Biochemist: The target is a DUF3194 domain-containing protein from a Candidatus Bathyarchaeota archaeon, and the site spans a helix, a neighbouring strand and nearby loops. The binder is an antibody Fv.

The target sequence is MTERRTSLSALTYEELERICDIAEEAARKYIVSKVPKEGISDLTISVSLESSESLNINVDVEVRLSPIYGNVNVKELVRGSVKAAFKAVEKHLSSIRRMSHEQCGVHTKN

The starting binder is VH: EVQLVESGGGLVQPGGSLRLSCAASGYTFRNYPIHWVRQAPGKGLEWIGGIGTNFPIKIFSPKFKGRFTISADTSKNTAYLQMNSLRAEDTAVYYCARLDKSIGYDYWGQGTLVTVSS VL: DIQMTQSPSSLSASVGDRVTITCRASSSVDSLKVHWYQQKPGKAPKLLIYSDSTLQSGVPSRFSGSRSGTDFTLTISSLQPEDFATYYCQQLYTGATFGQGTKVEIK

The predicted pose of the binder on its target:
């Protein structure tokens, strides 16, 4: 589980939902790129987001693999998936900043 | 029938804490965010924050940063407002409302009174 | 955040009068829509008008809403006894912001 914060003025609820979708999709895509879907017994990706003066994003990934994949480091898989989620979100937020003329002072924490 | 029922209000001393509940029924809970709005005696409506119930997206008025938190339990169709470090100026009726993004707050609870006094 | 400046704060009127209440948004974003609520003493607010000008189900046609730029207007064409209440505008584009309210009192 990793918590990240960024400062970006006033996002709409729809934009906030899209950020959550992007994070979840990126984490899921990362995991299935390392382990086939058939090798995943359970996968839970929980994304939460808090917006006030700043944007705080939390991504929590729990994965259980079938015994055939017992040599896969689950901790590294989870860490990689969370990193992929935040990278995708940061890319998306940069896209928003580029389309907006008011991006001074915005920051993202990992 | 869509219903929202607040509970958990009461008398609390300054510096104390209180948790309000908003029990929802009559609709698919995860499709509509829940927002909290308060109204001090004789004053106007003041938005506190809201929570989405599909993703737990929390949005807050900057005024309440750090003192109030919002949560939801989708298994109980209930949203919560946790209020900490309460002050006399937090004395108000607290409403929960369902947000329809196209319509606004289309359903409101009846409100629950919180009194912060020694 | 987007601020909603509502005026007047109160007014006195007689049954049959035309009443106009205004809100001004601090931002000119076209996607910003304003909702209007009526509140009677001791009751929760009730949605009257959404998206600037659309009447909520069950709201009498004497209520109307309009927009010009950042100015949003609620009009009651012929005030009735049940219309004495407090009215609030609200934006929901980012977060939520209410106007300060307009109390409509009997003259």
């Amino acid at each position: 589980m990793t918590e990240r914060r960024t400062s970006l003025s006033a996002l709409t609820y729809e934009e906030l939902e899209r950020i959550c979708d992007i994070a979840e999709e990126a984490a899921r895509k990362y995991i299935v790129s390392k382990v086939p879907k058939e090798g995943i017994s359970d996968l839970t990706i929980s994304v939460s987001l808090e917006s006030s003066e700043s944007l705080n994003i939390n991504v929590d990934v729990e994965v259980r693999l079938s015994p055939i994949y017992g040599n896969v480091n689950v901790k590294e898989l989870v860490r990689g998936s969370v990193k992929a989620a935040f990278k995708a979100v940061e890319k998306h937020l940069s896209s928003i900043r580029r389309m907006s003329h008011e991006q001074c002072g915005v920051h993202t924490k990992n | 029938e869509v219903q929202l029922v607040e509970s958990g209000g009461g008398l609390v001393q300054p510096g104390g804490s209180l948790r309000l509940s908003c029990a929802a029924s009559g609709y698919t809970f995860r499709n509509y965010p829940i927002h909290w709005v308060r109204q001090a005696p004789g004053k106007g409506l003041e938005w506190i924050g809201g929570i989405g119930t599909n993703f737990p997206i929390k949005i807050f008025s900057p005024k309440f940063k750090g003192r109030f938190t919002i949560s939801a339990d989708t298994s109980k169709n209930t949203a919560y407002l946790q209020m900490n470090s309460l002050r006399a100026e937090d004395t108000a009726v607290y409403y929960c409302a369902r947000l329809d993004k196209s319509i606004g707050y289309d359903y409101w609870g009846q409100g629950t009174l919180v009194t912060v006094s020694s | 955040d987007i601020q909603m400046t509502q005026s007047p704060s109160s007014l006195s009127a007689s049954v049959g009068d035309r009443v106009t209440i205004t809100c001004r948004a601090s931002s000119s974003v076209d996607s910003l829509k304003v909702h209007w609520y009526q509140q009677k003493p001791g009751k929760a607010p009730k949605l009257l008008i959404y998206s600037d000008s659309t009447l909520q189900s069950g709201v009498p046609s004497r209520f109307s809403g309009s927009r010009s730029g950042t100015d949003f207007t609620l009009t009651i064409s012929s005030l009735q006894p049940e219309d004495f209440a407090t009215y609030y505008c609200q934006q929901l584009y980012t977060g939520a912001t209410f106007g300060q309210g307009t109390k409509v009192e009997i003259k």

Structural biologist: Structures and outcomes alike come from computation, with nothing measured at the bench. H: and L: mark the binder's heavy and light chains, each numbered sequentially; target residues have no prefix. Initially, H:Ile57 lies against Tyr13, Leu16, Glu17, Cys20 and Leu49, while H:Pro56, H:Lys58 and H:Phe60 pair with the strand's backbone. Each round is compared with the best design so far, the parent sequence.

Biochemist: What comes of H:Thr53Ser, H:Pro56Leu, H:Lys58Ile and L:Tyr93Trp?

Structural biologist: That variant ranks lower and is dropped. H:Ser53 gains a hydrogen bond to Glu17, but H:Leu56 loses proline's backbone bond to Leu49, and L:Trp93 only grazes Thr12, where tyrosine rested. H:Ile58 keeps its backbone bonds, so any loosening of the strand pairing seems partial.

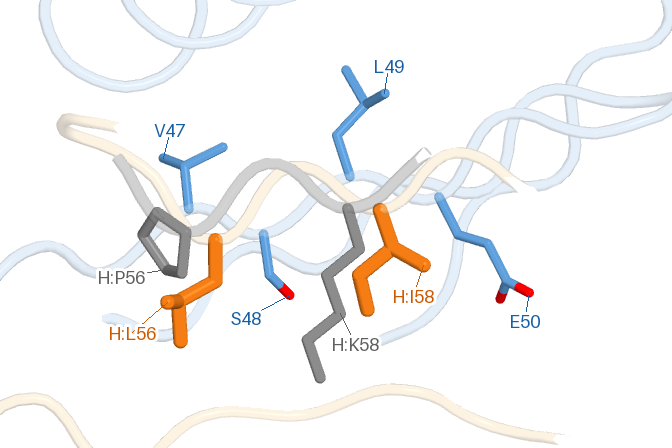
H:Lys58Ile and H:Pro56Leu beside Val47 through Glu50, with old side chains gray, new ones orange and target residues blue. The close-ups each come from a single predicted structure, whose polar contacts are dashed; the text follows the consensus of the predictions, so the two can differ.

Biochemist: And H:Asn54Arg with H:Ser102Gly?

Structural biologist: The pair is expected to help, and both are kept. H:Asn54 had no lasting contact, whereas the long, positive arginine forms salt bridges with Glu17 and Asp21, one helical turn apart. Position H:102 makes no stable contact either way, so charge pairing is the likely explanation, though it isn't isolated.

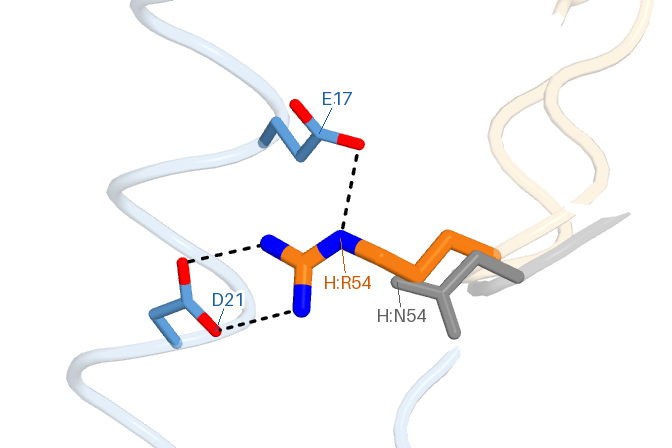
H:Asn54Arg beside Glu17 and Asp21.

Biochemist: What about H:Arg54Tyr, H:Asp100Arg and L:Thr94Ser?

Structural biologist: They are predicted to be very damaging, so the parent sequence stays. Neutral tyrosine gives up both salt bridges and merely brushes Glu24. L:Ser94, lacking threonine's methyl group, loses most of the packing against Ala10 and Leu11.

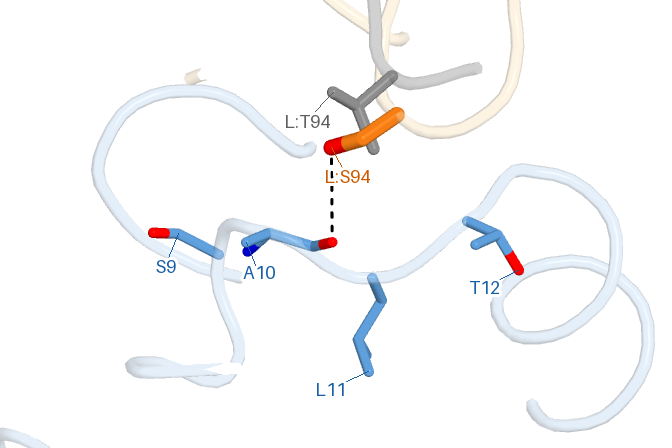
L:Thr94Ser beside Ser9 through Thr12.

Biochemist: Suppose H:Arg54Tyr comes with H:Phe55Ile and H:Pro56Thr?

Structural biologist: This ranks lower and is set aside. The salt bridges vanish again. Phenylalanine's broad ring covered Glu17, Cys20, Asp21 and Val47, while the smaller isoleucine holds only Cys20. H:Thr56 preserves proline's contacts.

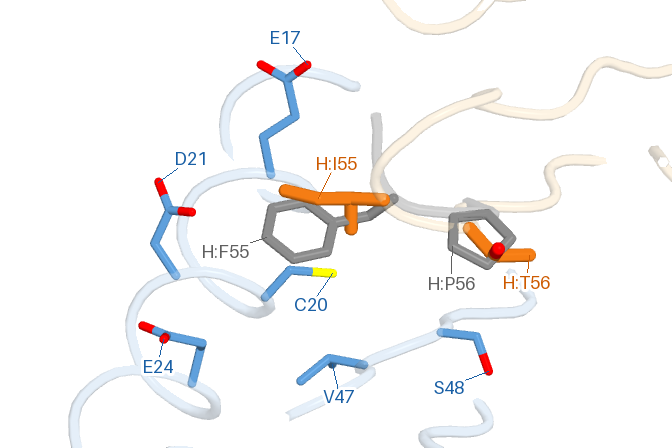
H:Phe55Ile and H:Pro56Thr near Cys20, Asp21, Val47 and Ser48.

Biochemist: How do H:Gly52Pro, H:Thr53Asn and H:Pro56Gln fare?

Structural biologist: They rank far lower and are discarded. H:Gly52 and H:Thr53 skimmed Tyr13, and H:Pro56 bonded to Leu49, but the variant cannot be placed reliably. Replacing flexible glycine with proline may distort this loop, CDR-H2.

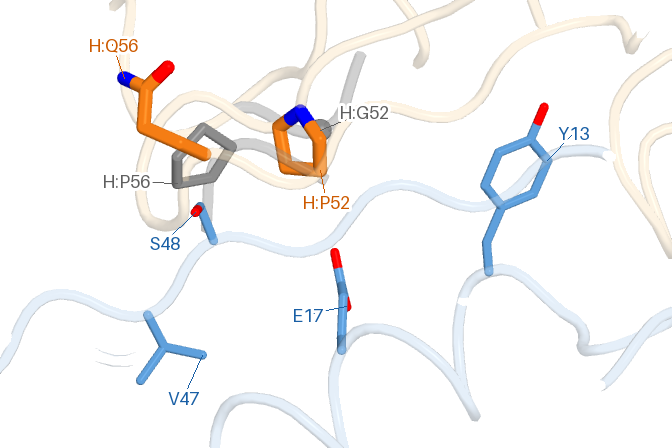
H:Pro56Gln and H:Gly52Pro with Tyr13, Glu17, Val47 and Ser48.

Biochemist: And H:Phe55Tyr, H:Gly104Tyr, L:Asp30Ser and L:Tyr93Gln?

Structural biologist: These are predicted to be advantageous, and all enter the parent sequence. H:Tyr55 keeps a ring against Cys20, Asp21 and Val47 and adds a hydrogen bond to Asp21, a natural partner for a hydroxyl. That may outweigh lighter contact between L:Gln93 and Thr12, and H:Lys101 leaving Glu14. The other two positions make no consistent contact.

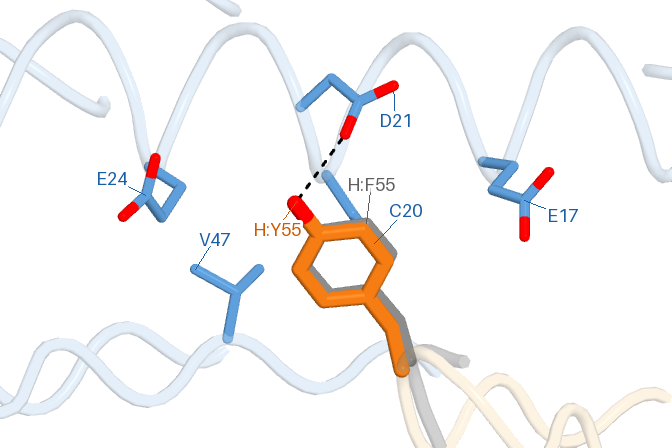
H:Phe55Tyr among Glu17, Cys20, Asp21 and Val47.

Biochemist: What happens with H:Tyr55Ile, H:Pro56His and H:Lys58Pro?

Structural biologist: They are expected to hurt badly, and none is kept. No trustworthy arrangement emerges, so I can only infer why. Isoleucine removes the ring and its bond to Asp21, and proline lacks the backbone amide hydrogen that H:Lys58 can offer the strand.

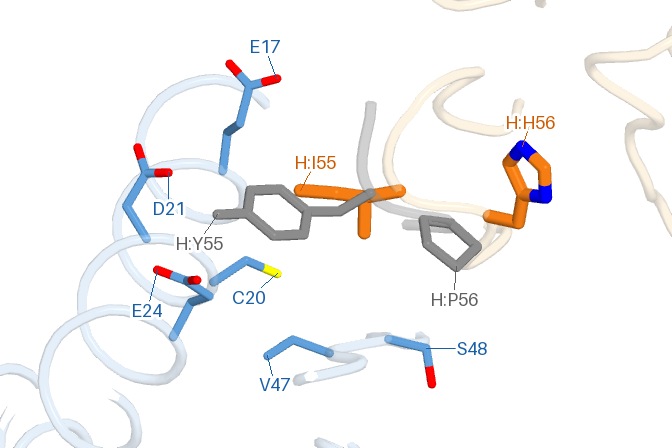
H:Tyr55Ile and H:Pro56His laid onto the parent's pose, near Cys20, Asp21, Val47 and Ser48.

Biochemist: What about H:Tyr32Asp, L:Thr94Gly and L:Ala96Ser?

Structural biologist: The variant ranks higher and becomes the parent sequence. L:Thr94 leaned on Ser9, Ala10 and Leu11; glycine instead makes a backbone hydrogen bond with Leu11, perhaps because having no side chain lets the loops approach. L:Gln93 also gains a bond to Ala10's backbone, while H:Arg54 settles against Glu17 and H:Pro62 against Glu53. The other mutated positions have no regular target partner.

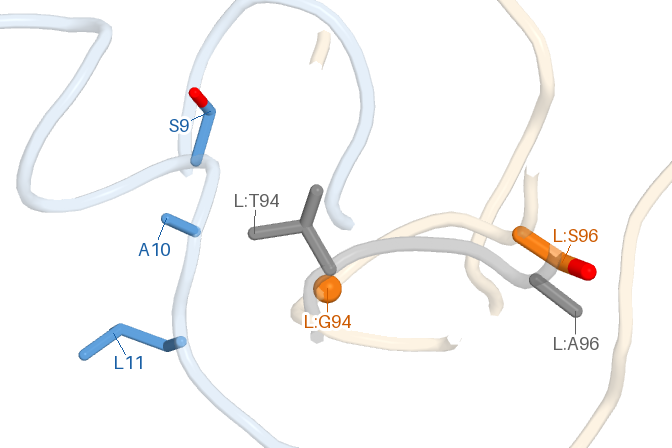
L:Thr94Gly and L:Ala96Ser with Ser9, Ala10 and Leu11.

Biochemist: And H:Arg54Tyr, H:Tyr104Ala, L:Gln93Tyr and L:Gly94Ser?

Structural biologist: That set ranks much lower and is rejected. The arginine's salt bridges go, along with the light chain's hydrogen bonds to Ala10 and Leu11. New bonds from H:His35 and H:Gly50 to Tyr13 apparently cannot compensate.

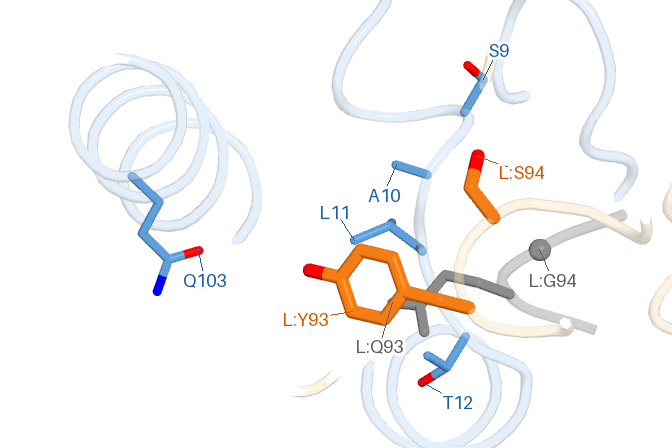
L:Gln93Tyr and L:Gly94Ser beside Ser9 through Thr12.

Biochemist: How about H:Thr53Tyr, H:Lys58Thr and H:Ile59Tyr?

Structural biologist: They are predicted to be strongly damaging, so the parent sequence stands. H:Thr58 retains the backbone bonds but loses lysine's contact with Glu50, and H:Tyr55 leaves Glu17. Yet H:Tyr59 keeps Leu16 and adds a bond to Tyr13's backbone, while position H:53 still just skims Tyr13. The contacts don't explain so large a drop.

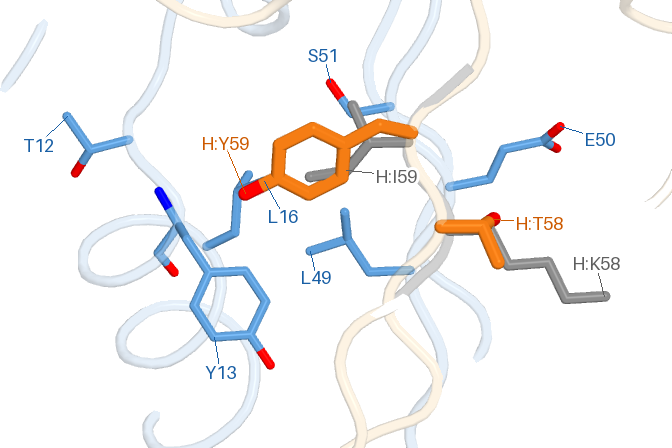
H:Ile59Tyr and H:Lys58Thr near Tyr13, Leu16 and Leu49 through Ser51.

Biochemist: What do H:Arg54Lys, H:Asp100Phe, L:Leu92Met and L:Gln93Tyr do?

Structural biologist: They are predicted to be tolerated, ranking about level, and aren't adopted. Lysine still touches Glu17 and bridges to Asp21, suggesting that another positive side chain can serve. L:Tyr93 trades the bond to Ala10 for contact with Thr12. Neither remaining position engages the target steadily.

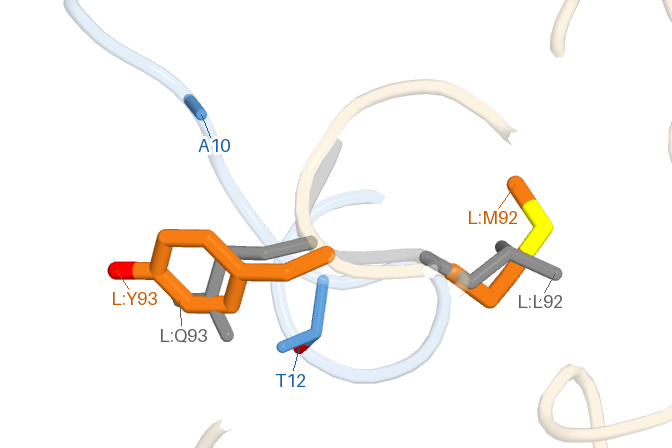
L:Gln93Tyr and L:Leu92Met with Ala10 and Thr12.

Biochemist: And H:Gly52Ser, H:Arg54Asp and H:Tyr55Pro?

Structural biologist: These are expected to hurt severely and are dropped. The binder's placement is uncertain, but aspartate would plausibly repel Glu17 and Asp21, the arginine's partners, and proline cannot reproduce tyrosine's reach across Cys20 and Val47.

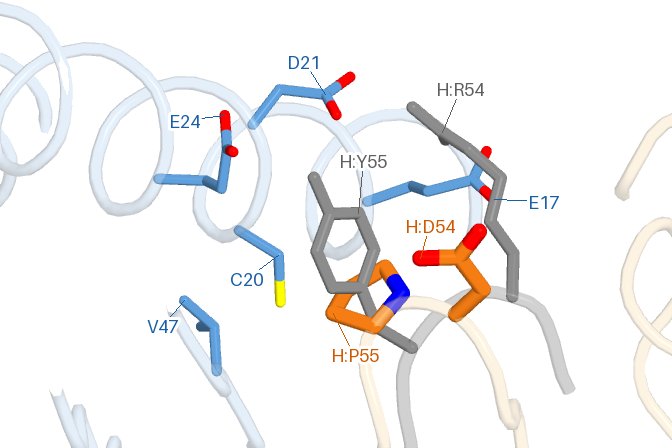
H:Tyr55Pro and H:Arg54Asp laid onto the parent's pose, near Glu17, Cys20, Asp21 and Val47.

Biochemist: What follows from H:Arg54Lys, H:Tyr55Ile and H:Ile57Tyr?

Structural biologist: The design ranks far lower, leaving the parent sequence unchanged. The binder shifts: H:Lys54 forms no salt bridge, H:Ile55 moves toward Tyr13 and Leu16, and H:Tyr57 retains only Tyr13 and Leu49 from isoleucine's contacts. Contacts with Glu50 and Ser52 also slip. Tyrosine may be too bulky for the space H:Ile57 fills between helix and strand.

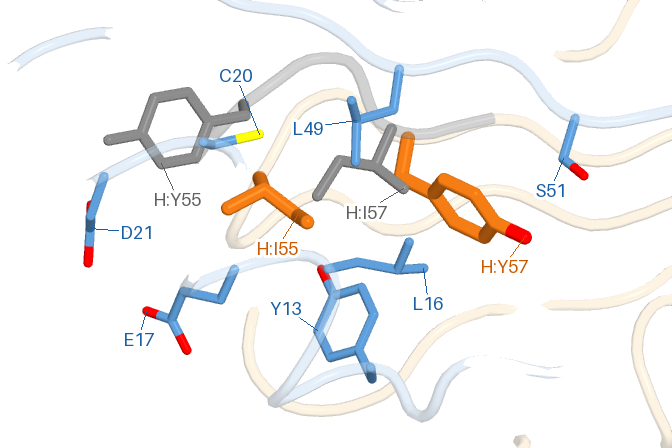
H:Tyr55Ile and H:Ile57Tyr among Tyr13, Leu16, Glu17, Cys20 and Leu49.

Biochemist: What about H:Pro33Ser, H:Pro56Ile and H:Ile59Val?

Structural biologist: The ranking is essentially unchanged, and they aren't carried forward. H:Ser33 still meets Tyr13, and H:Ile56 keeps both the Ser48 contact and the Leu49 backbone bond. The shorter H:Val59 eases off Leu16, and packing against Glu17 thins, perhaps offset by H:Gly52 bonding to Tyr13 and H:Tyr55 reaching Glu24.

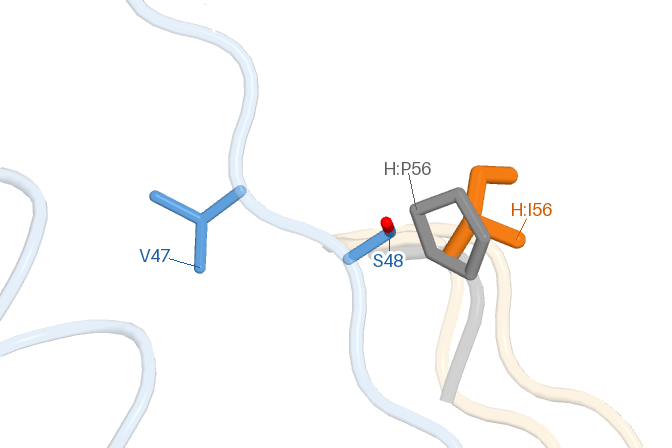
H:Pro56Ile beside Val47 and Ser48.

Biochemist: And H:Pro56Ile with L:Gln93Lys and L:Gly95Asn?

Structural biologist: This combination ranks higher and is kept. H:Ile56 holds the Leu49 bond without proline's packing against Ser48. L:Lys93 rests on Ala10 but loses glutamine's hydrogen bond, L:Asn95 newly brushes Ser52, and packing against Glu17 thins again. These contacts don't account for the gain, though added positive charge might suit this acidic site.

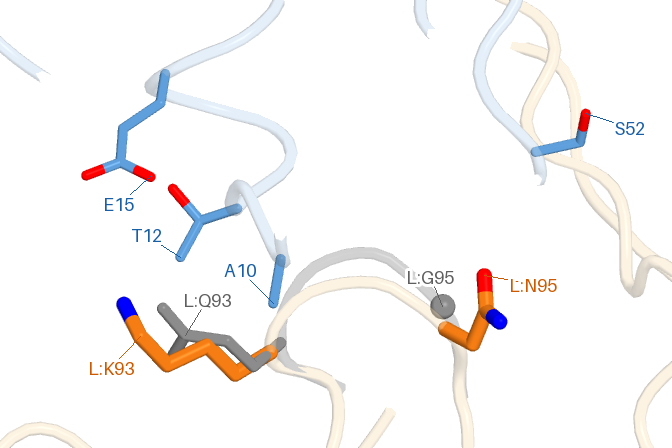
L:Gln93Lys and L:Gly95Asn with Ala10, Thr12, Glu15 and Ser52.

Biochemist: Which design is best overall?

Structural biologist: That one, which ranks far above the start and has a confidently predicted interface.

Its sequence is VH: EVQLVESGGGLVQPGGSLRLSCAASGYTFRNDPIHWVRQAPGKGLEWIGGIGTRYIIKIFSPKFKGRFTISADTSKNTAYLQMNSLRAEDTAVYYCARLDKGIYYDYWGQGTLVTVSS VL: DIQMTQSPSSLSASVGDRVTITCRASSSVSSLKVHWYQQKPGKAPKLLIYSDSTLQSGVPSRFSGSRSGTDFTLTISSLQPEDFATYYCQQLKGNSTFGQGTKVEIK

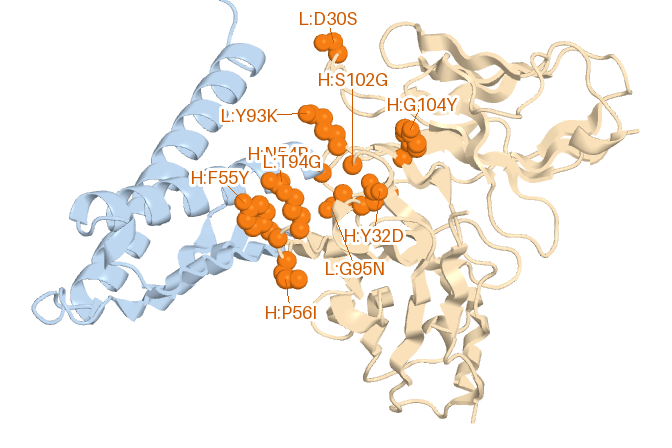
The whole final complex, with the target pale blue, the binder pale orange and side chains that differ from the start as orange spheres.

Biochemist: So what does this target want from a binder?

Structural biologist: The mutations come in groups, so individual preferences are inferred. On the helix, the predictions favor a positive side chain at H:54 facing Glu17 and Asp21, an aromatic ring at H:55, preferably tyrosine, and the hydrophobic H:Ile57 between helix and strand. H:Pro33 and H:Leu99 cover Tyr13, and H:Ile59 meets Leu16.

Along the strand, they favor backbone pairing from H:56, H:58 and H:60 to Leu49 and Ser51, with proline or isoleucine at H:56 and lysine retained at H:58. In the light chain, glycine suits L:94, where it bonds to Leu11, while L:93 accepts lysine, glutamine or tyrosine.

They argue against tyrosine or aspartate at H:54, losing the ring at H:55, extra bulk at H:57, serine at L:94 and new prolines in CDR-H2.